User: A tryptophan on one strand of my target stands out in a site otherwise rich in small residues. The target is a nuclear transport factor 2 family protein from Alphaproteobacteria, and the binder is an antibody Fv.

Target: MSGAPAFADWLEIANLKARYCRFLDTKDWDGFAGLFTEGFILDATASGGPRIEGRDAAIASVRTSIEAAKTAHQIHSPEIEVDEDEARAIWAMQDRLLWPGGRTLTGFGHYHERYVREDGVWKIAESRLTRLNLEMTQPSG

Starting Fv: VH: QITLKESGPTLVKPTQTLTLTCTFSGFSQYSLIVINSWIRQPPGKALEWLASIFLVDEKYYNPSLKSRLTVTKDTSKNQVVLTMTNMDPVDTATYYCARFEITGGGYWGQGTLVTVSS VL: DIQMTQSPSSLSTSVGDRVTITCRASQDIVIYLAWYQQKPGKAPKLLIYDADNLQSGVASRFSGSGSGTDFTFTISSLQPEDVATYFCQQDDWLPWTFGQGTKLEIK

Predicted structure:
């Protein structure tokens, strides 16, 4: 419906991405998996990784990378566009990851995402993280 | 298991430019936080780190060789490329590519001997 | 640059003996020290990472310990197949640097 407000959908997508951050940082992998379509595409090419097709493969790679880390992912300033049962967003983001032994990673960038509504529920269909600034720090010494 | 293979010339003449390609394959589970590196070993000598790449364009070079080295990564081809200019007989070494993961572990190619002589 | 000093430079001992190799970093590298085995004509094989973590598929007779500047690599009972050169490597700070190696032989 052209010109109809998409505000309810906007709010649902904002909450969806908020849950993404919370489930990821609390390592709630079952809740995290529920946010994505089965065919979810993780495009890690901006981070030197591959394009990973499939929700289960993508989550396995995320878990391998950060399950042992204490993490905080924070998002803000979304630019969300909704068109019926499809949506896209760009999120400003920062993250901080601390591994055992004291290595850290702090990054700033943007999530570039595509969403689809399946059976009345918005889900993440594709995600790509681009980095503006990335700092790896050493343990104190 | 991820495997790495170095490819390129095994004999170069002094002053020529060496280009080596590292190709990785065999993905079963992919870590997203990875450092790709080039390391060389002159015959009978210690290993020497040359260059590393984190992300597509975050590059680090051994300061003693920095003016001669370029590393690039092509994620669509699963390749990391090292270019080293102005080769000299002292650069004769076995050249290794390696992949290190932040969560531990590291994988090395079998290495390629590059001989620099007239 | 962080200098890695290995000791001894060579070692000759008997099958079944305990082998100890040390590595000293010129500055604090916390736990970011790896140990490698290299046989002639072969690539280095990672044995120990982060000072004391055994790489998957590596025999349990190999171990590492230490933190800060002083690190120790141990083979609890030397086997004939352990004849090799052993290197330490720090990966705490760039440039990554390697020890000169310890050549291990059997009497």
């Amino acid at each position: 419906m052209s010109g109809a407000p998409a505000f309810a959908d906007w709010l649902e997508i904002a909450n969806l991405k908020a849950r993404y951050c919370r489930f990821l940082d609390t390592k709630d992998w079952d809740g995290f998996a529920g946010l994505f379509t089965e065919g979810f595409i993780l495009d890690a090419t901006a981070s030197g990784g591959p394009r990973i097709e499939g929700r289960d493969a993508a989550i396995a790679s995320v878990r391998t990378s950060i399950e042992a880390a204490k993490t905080a992912h924070q998002i803000h300033s979304p630019e969300i566009e909704v068109d019926e049962d499809e949506a896209r967003a760009i999120w400003a983001m920062q993250d901080r990851l601390l591994w055992p032994g004291g290595r850290t990673l702090t990054g700033f960038g943007h999530y570039h995402e595509r969403y689809v509504r399946e059976d009345g529920v918005w889900k993440i269909a594709e995600s790509r993280l681009t980095r503006l600034n990335l700092e790896m720090t050493q343990p104190s010494g | 298991q991820i495997t790495l293979k170095e490819s390129g010339p095994t004999l170069v003449k002094p002053t020529q430019t060496l280009t080596l390609t590292c190709t990785f394959s065999g993905f079963s589970q992919y870590s997203l936080i990875v450092i790709n590196s080039w390391i060389r070993q002159p015959p009978g000598k210690a290993l020497e780190w040359l260059a590393s790449i984190f992300l597509v364009d975050e590059k680090y070079y051994n300061p003693s060789l920095k003016s001669r080295l370029t590393v690039t990564k092509d994620t669509s081809k699963n390749q990391v490329v090292l270019t080293m200019t102005n080769m000299d007989p002292v650069d004769t070494a076995t050249y290794y590519c390696a992949r290190f993961e932040i969560t531990g572990g590291g994988y090395w190619g079998q290495g390629t001997l590059v001989t620099v002589s007239s | 640059d962080i200098q890695m000093t290995q000791s001894p430079s060579s070692l000759s001992t008997s099958v079944g003996d305990r082998v100890t190799i040390t590595c000293r970093a010129s500055q604090d590298i916390v736990i970011y020290l790896a140990w490698y085995q290299q046989k002639p004509g072969k690539a280095p094989k990672l044995l120990i990472y982060d000072a004391d973590n055994l790489q998957s598929g590596v025999a349990s007779r190999f171990s590492g310990s230490g933190s800060g500047t002083d690190f120790t690599f141990t083979i609890s009972s030397l086997q004939p197949e352990d004849v090799a050169t052993y290197f330490c490597q720090q990966d705490d700070w760039l440039p990554w640097t390697f020890g000169q190696g310890t050549k291990l032989e059997i009497k």

Reply: The structures and outcomes discussed here come from a model, so they are plausible predictions that no measurement has confirmed. Numbering runs sequentially along each chain, without an antibody scheme.

User: Heavy-chain Phe54, in CDR-H2, rests against target Met136. What does Phe54→Met do?

Reply: It is predicted to be neutral, so the starting design remains the current lead. Methionine touches target Leu134 as well as Met136, suggesting that either hydrophobic side chain can cover this patch.

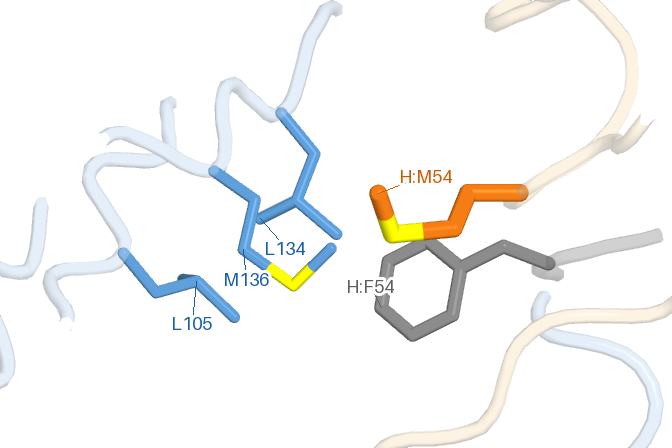
Heavy-chain Phe54→Met, with the old side chain gray, the new one orange, and target Leu105, Leu134 and Met136 blue. Dashes in these pictures mark polar contacts in a single prediction; the discussion ignores those that don't recur across predictions.

User: Heavy-chain Leu32, in CDR-H1, contacts target Ser61 and Val62, and its backbone hydrogen-bonds to Ser65. What about Leu32→Asp?

Reply: The prediction is deleterious. No reliable pose emerges, but a charge is probably costly against this helix.

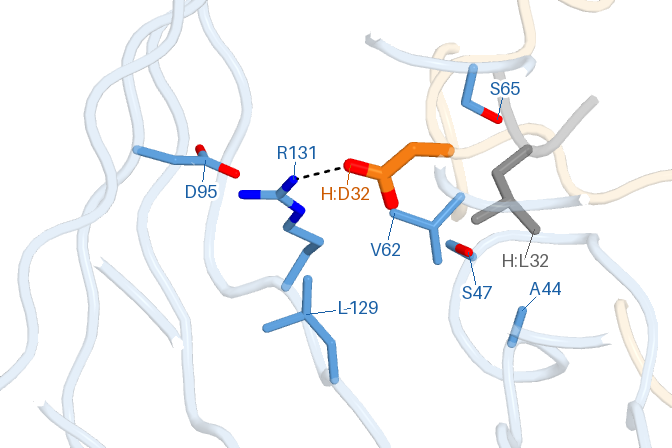
Heavy-chain Leu32→Asp, with target residues including Val62, Ser65 and Arg131.

User: And heavy-chain Leu32→Ser, against the same helix?

Reply: That is predicted to be strongly deleterious. The binder's placement is again uncertain; serine may be too small and polar to replace leucine's packing.

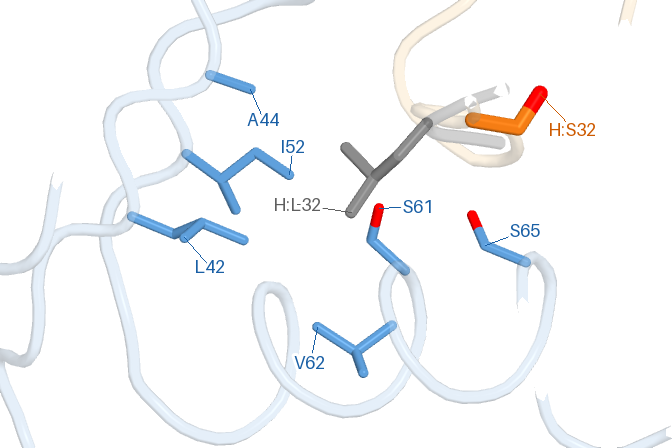
Heavy-chain Leu32→Ser, with target Leu42, Ser61, Val62 and Ser65.

User: Next door, heavy-chain Ile33 leans on the target's tryptophan, Trp99. How does Ile33→Thr fare?

Reply: A strongly deleterious effect is predicted, with no dependable pose to inspect. Threonine retains the branched shape, so its hydroxyl is a plausible culprit beside the aromatic ring.

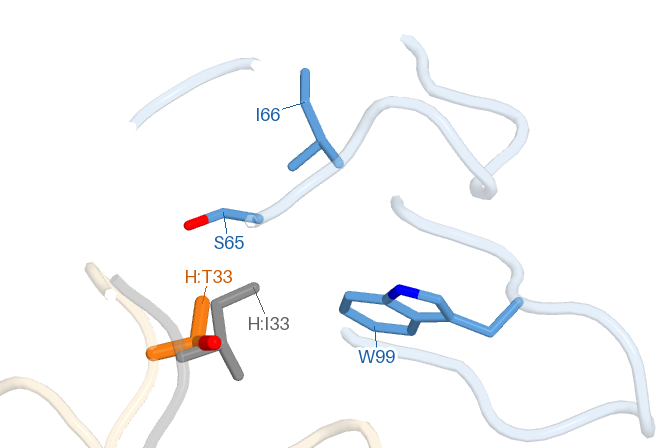
Heavy-chain Ile33→Thr, with target Ser65, Ile66 and Trp99.

User: Light-chain Asp92, in CDR-L3, only grazes target Gln138 and Pro139. What happens with Asp92→Leu?

Reply: The mutation comes out neutral. Leucine meets Pro139 and its backbone hydrogen-bonds to Gln138, but contacts here on the target's tail seem to add little.

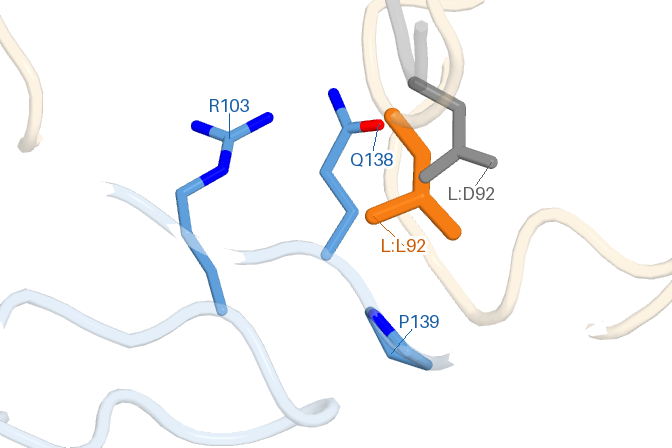
Light-chain Asp92→Leu, with target Arg103, Gln138 and Pro139.

User: Back beside target Trp99, what about heavy-chain Ile33→Val?

Reply: It is predicted to be neutral, and isoleucine stays. Valine still reaches Trp99. Since valine and threonine are similar in size, this position apparently depends more on nonpolar character than on length.

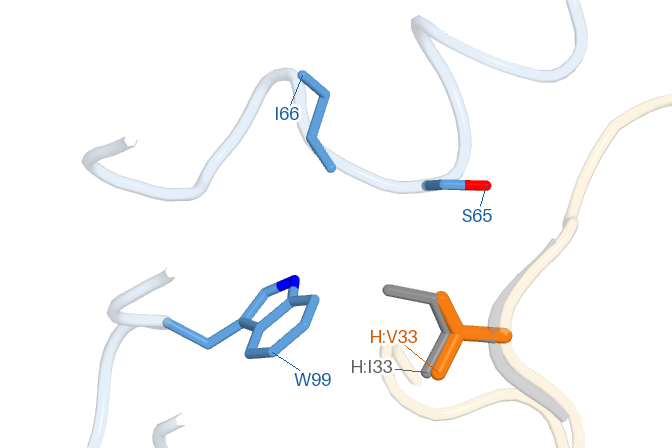
Heavy-chain Ile33→Val, with target Ser65, Ile66 and Trp99.

User: What does light-chain Asp92→Arg do to that faint contact with the target's tail?

Reply: Reversing the charge is predicted to be neutral. Arginine merely skims target Gln138, Pro139 and Ser140, which suggests that charge matters little here.

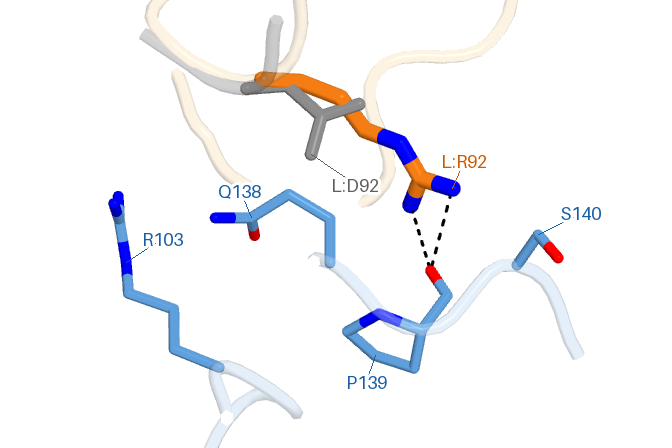
Light-chain Asp92→Arg, with target Arg103, Gln138, Pro139 and Ser140.

User: Heavy-chain Ser31, in CDR-H1, hardly reaches target Thr64 and Ser65. How does Ser31→His compare?

Reply: It is predicted to be beneficial, and this design becomes the current lead. Histidine lies against both residues, probably covering helix surface that serine leaves open. Elsewhere, heavy-chain Tyr30 gains a hydrogen bond to the target's Gly48 backbone, and heavy-chain Phe54 and Val56 meet target Leu105 and Ser47, respectively.

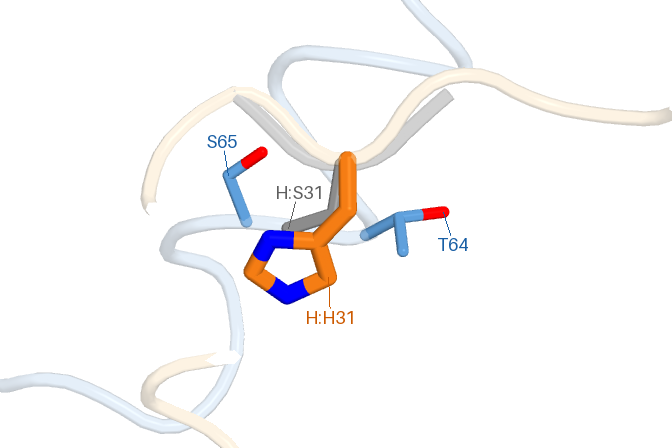
Heavy-chain Ser31→His, with target Thr64 and Ser65.

User: Heavy-chain Val56, in CDR-H2, now sits against target Ser47 and Gly48. What follows from Val56→Met?

Reply: The predicted effect is deleterious. Methionine instead contacts the target from Arg131 to Leu134, while heavy-chain Tyr30 and Lys73 lose their hydrogen bonds to Gly48. The longer side chain may draw the binder away from that loop.

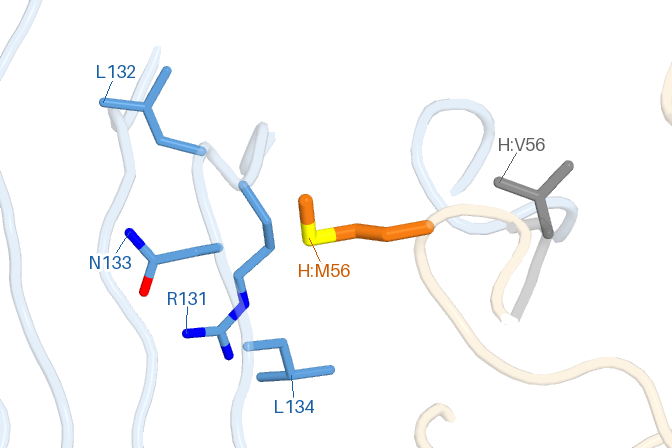
Heavy-chain Val56→Met, with the old binder overlaid on the new pose beside target Arg131 through Leu134.

User: In the current lead, heavy-chain Leu32 nestles among target Leu42, Ser61, Val62 and Ser65. What about Leu32→Phe?

Reply: It is predicted to be deleterious. The ring keeps those contacts and adds target Ala44 and Ile52, but heavy-chain Phe54 leaves target Leu105, and heavy-chain Val56 leaves target Ser47 and Gly48. Accommodating the extra bulk probably disturbs CDR-H2.

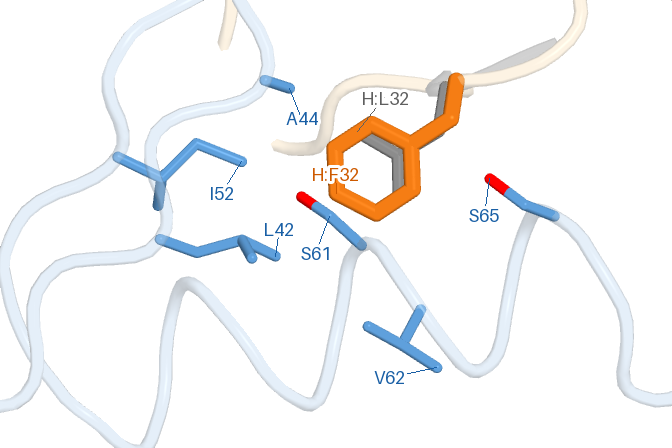
Heavy-chain Leu32→Phe, with target Leu42, Ala44, Ile52 and Val62.

User: Heavy-chain Thr103, in CDR-H3, touches target Trp99. What does Thr103→Gly do?

Reply: The prediction is beneficial, making this design, which also carries heavy-chain His31, the current lead. Glycine only brushes target Ala68 and Trp99. However, light-chain Val30 and Tyr32 now rest on target Gly101, and that tyrosine gains a hydrogen bond to the target's Pro100 backbone. Removing the side chain may let the light chain settle closer, outweighing lost contacts such as heavy-chain Phe54 with target Leu134.

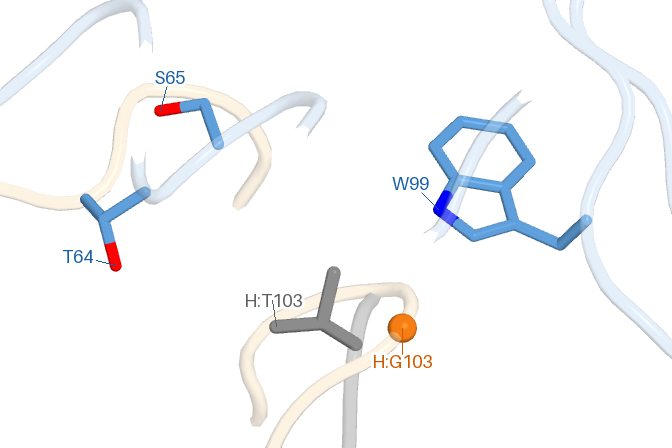
Heavy-chain Thr103→Gly, with target Thr64, Ser65 and Trp99.

User: The backbone of light-chain Asp92 now hydrogen-bonds to target Gln138. How does Asp92→Lys fare?

Reply: With a neutral prediction, the current lead is unchanged. Lysine keeps that bond and lies along Gln138. A bond made by the backbone presumably tolerates varied side chains.

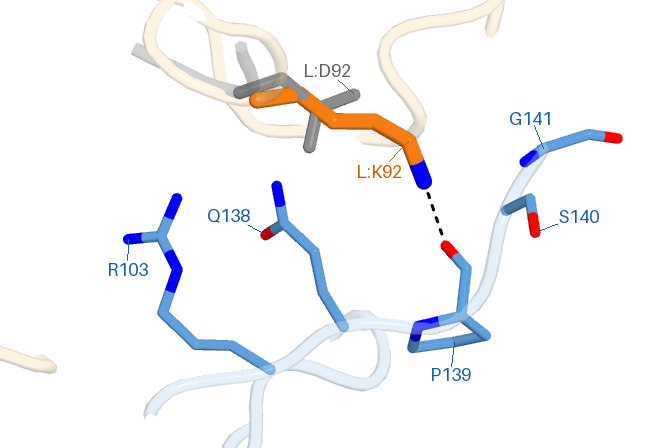
Light-chain Asp92→Lys, with target Arg103 and Gln138 through Gly141.

User: Light-chain Tyr32, in CDR-L1, hydrogen-bonds to the target backbone from Pro100 through Arg103 and contacts Gly101, Arg103 and Pro139. What about Tyr32→Val?

Reply: That mutation is predicted to be deleterious. Valine scarcely reaches Gly101 and Arg103, and the hydrogen bonds disappear. The loop probably needs tyrosine's reach and polar tip.

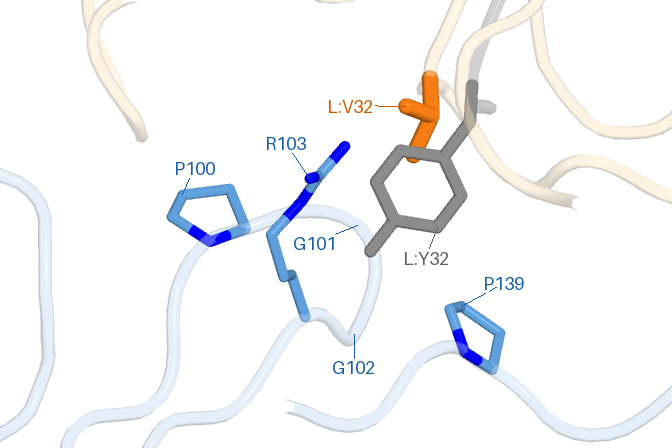
Light-chain Tyr32→Val, with target Pro100 through Arg103 and Pro139.

User: What happens with heavy-chain Leu32→Gln, where leucine still contacts target Leu42, Ser61, Val62 and Ser65?

Reply: It comes out deleterious. Glutamine hydrogen-bonds to Ser61 and stays against Ser65, but gives up Leu42 and Val62. The polar bond apparently cannot repay the lost hydrophobic packing.

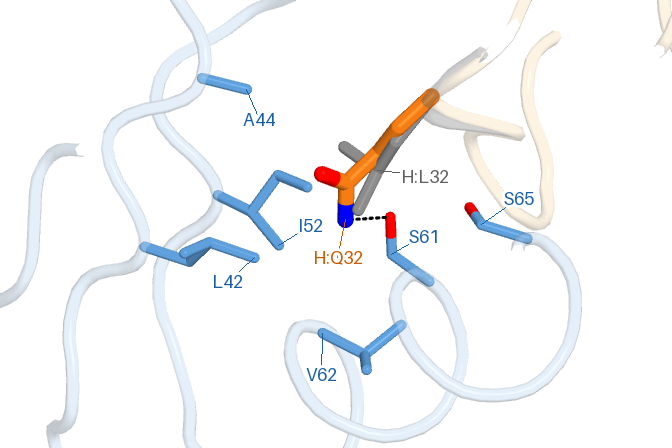
Heavy-chain Leu32→Gln, with target Leu42, Ser61, Val62 and Ser65.

User: Heavy-chain His31 covers target Thr64 and Ser65. What does His31→Leu do?

Reply: It is predicted to be strongly deleterious. Without a trustworthy pose, contacts cannot explain why. Serine and histidine are both polar, so a purely hydrophobic side chain may suit these hydroxyl-bearing neighbors poorly.

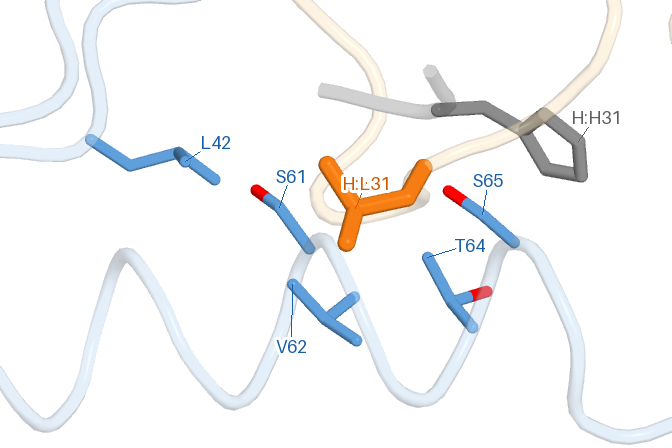
Heavy-chain His31→Leu, overlaid on the earlier design's pose, with target Ser61, Thr64 and Ser65.

User: Heavy-chain Glu58, in CDR-H2, makes glancing contact with target Leu134. And Glu58→Leu?

Reply: A neutral effect is predicted, so glutamate stays. Leucine is just as marginal against Leu134, probably too distant for its hydrophobicity to help.

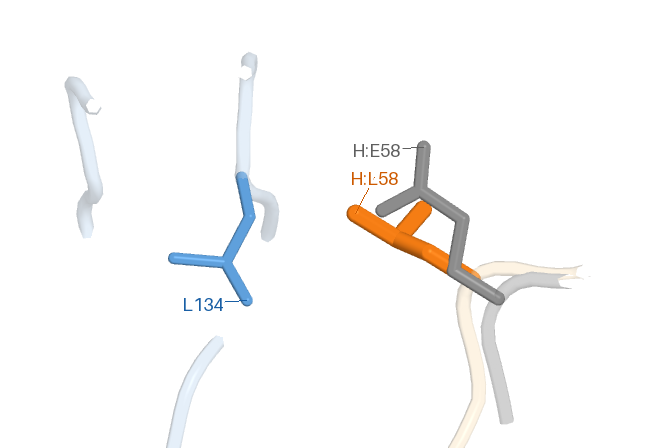
Heavy-chain Glu58→Leu, with target Leu134.

User: Which design is best overall?

Reply: The current lead, carrying heavy-chain Ser31→His and Thr103→Gly. Together they are predicted to be strongly beneficial relative to the start, and the interface is modelled with confidence.

Final Fv: VH: QITLKESGPTLVKPTQTLTLTCTFSGFSQYHLIVINSWIRQPPGKALEWLASIFLVDEKYYNPSLKSRLTVTKDTSKNQVVLTMTNMDPVDTATYYCARFEIGGGGYWGQGTLVTVSS VL: DIQMTQSPSSLSTSVGDRVTITCRASQDIVIYLAWYQQKPGKAPKLLIYDADNLQSGVASRFSGSGSGTDFTFTISSLQPEDVATYFCQQDDWLPWTFGQGTKLEIK

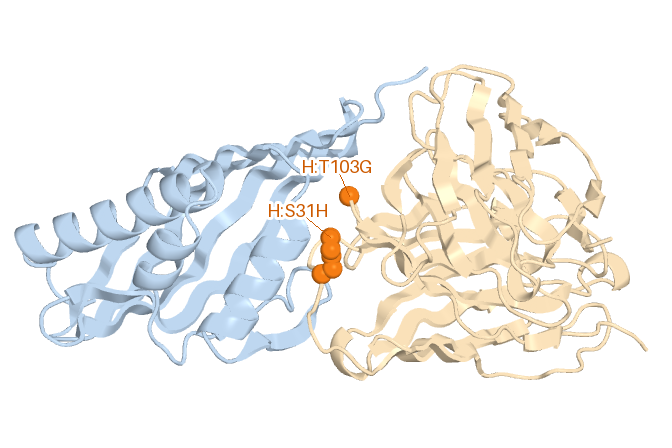
The whole final complex, with the target pale blue, the binder pale orange, and the changes at heavy-chain positions 31 and 103 as orange spheres.

User: What does this target want from a binder?

Reply: Along the target helix around Ser61 to Ser65, the predictions favor histidine's polar ring at heavy-chain position 31 and a medium-sized hydrophobe, leucine, at 32. Target Trp99 is met by heavy-chain Ile102 and a nonpolar side chain at 33, either isoleucine or valine, with glycine preferred at heavy-chain 103. In CDR-H2, phenylalanine or methionine at 54 suits target Met136, and compact valine at 56 suits the target's Gly48 loop.

On the light chain, they favor Tyr32 for hydrogen bonds to the target's exposed loop backbone. Light-chain Asp91 forms a modelled salt bridge with target Arg103, though no mutation tests its value.

The predictions argue against polar, charged or bulkier replacements for heavy-chain Leu32, against heavy-chain Leu31, Thr33 and Met56, and against shortening light-chain Tyr32 to valine. The substitutions at light-chain 92 and heavy-chain 58 make little difference. Extra contacts at one residue can cost contacts elsewhere, so each mutation is best judged across the whole interface.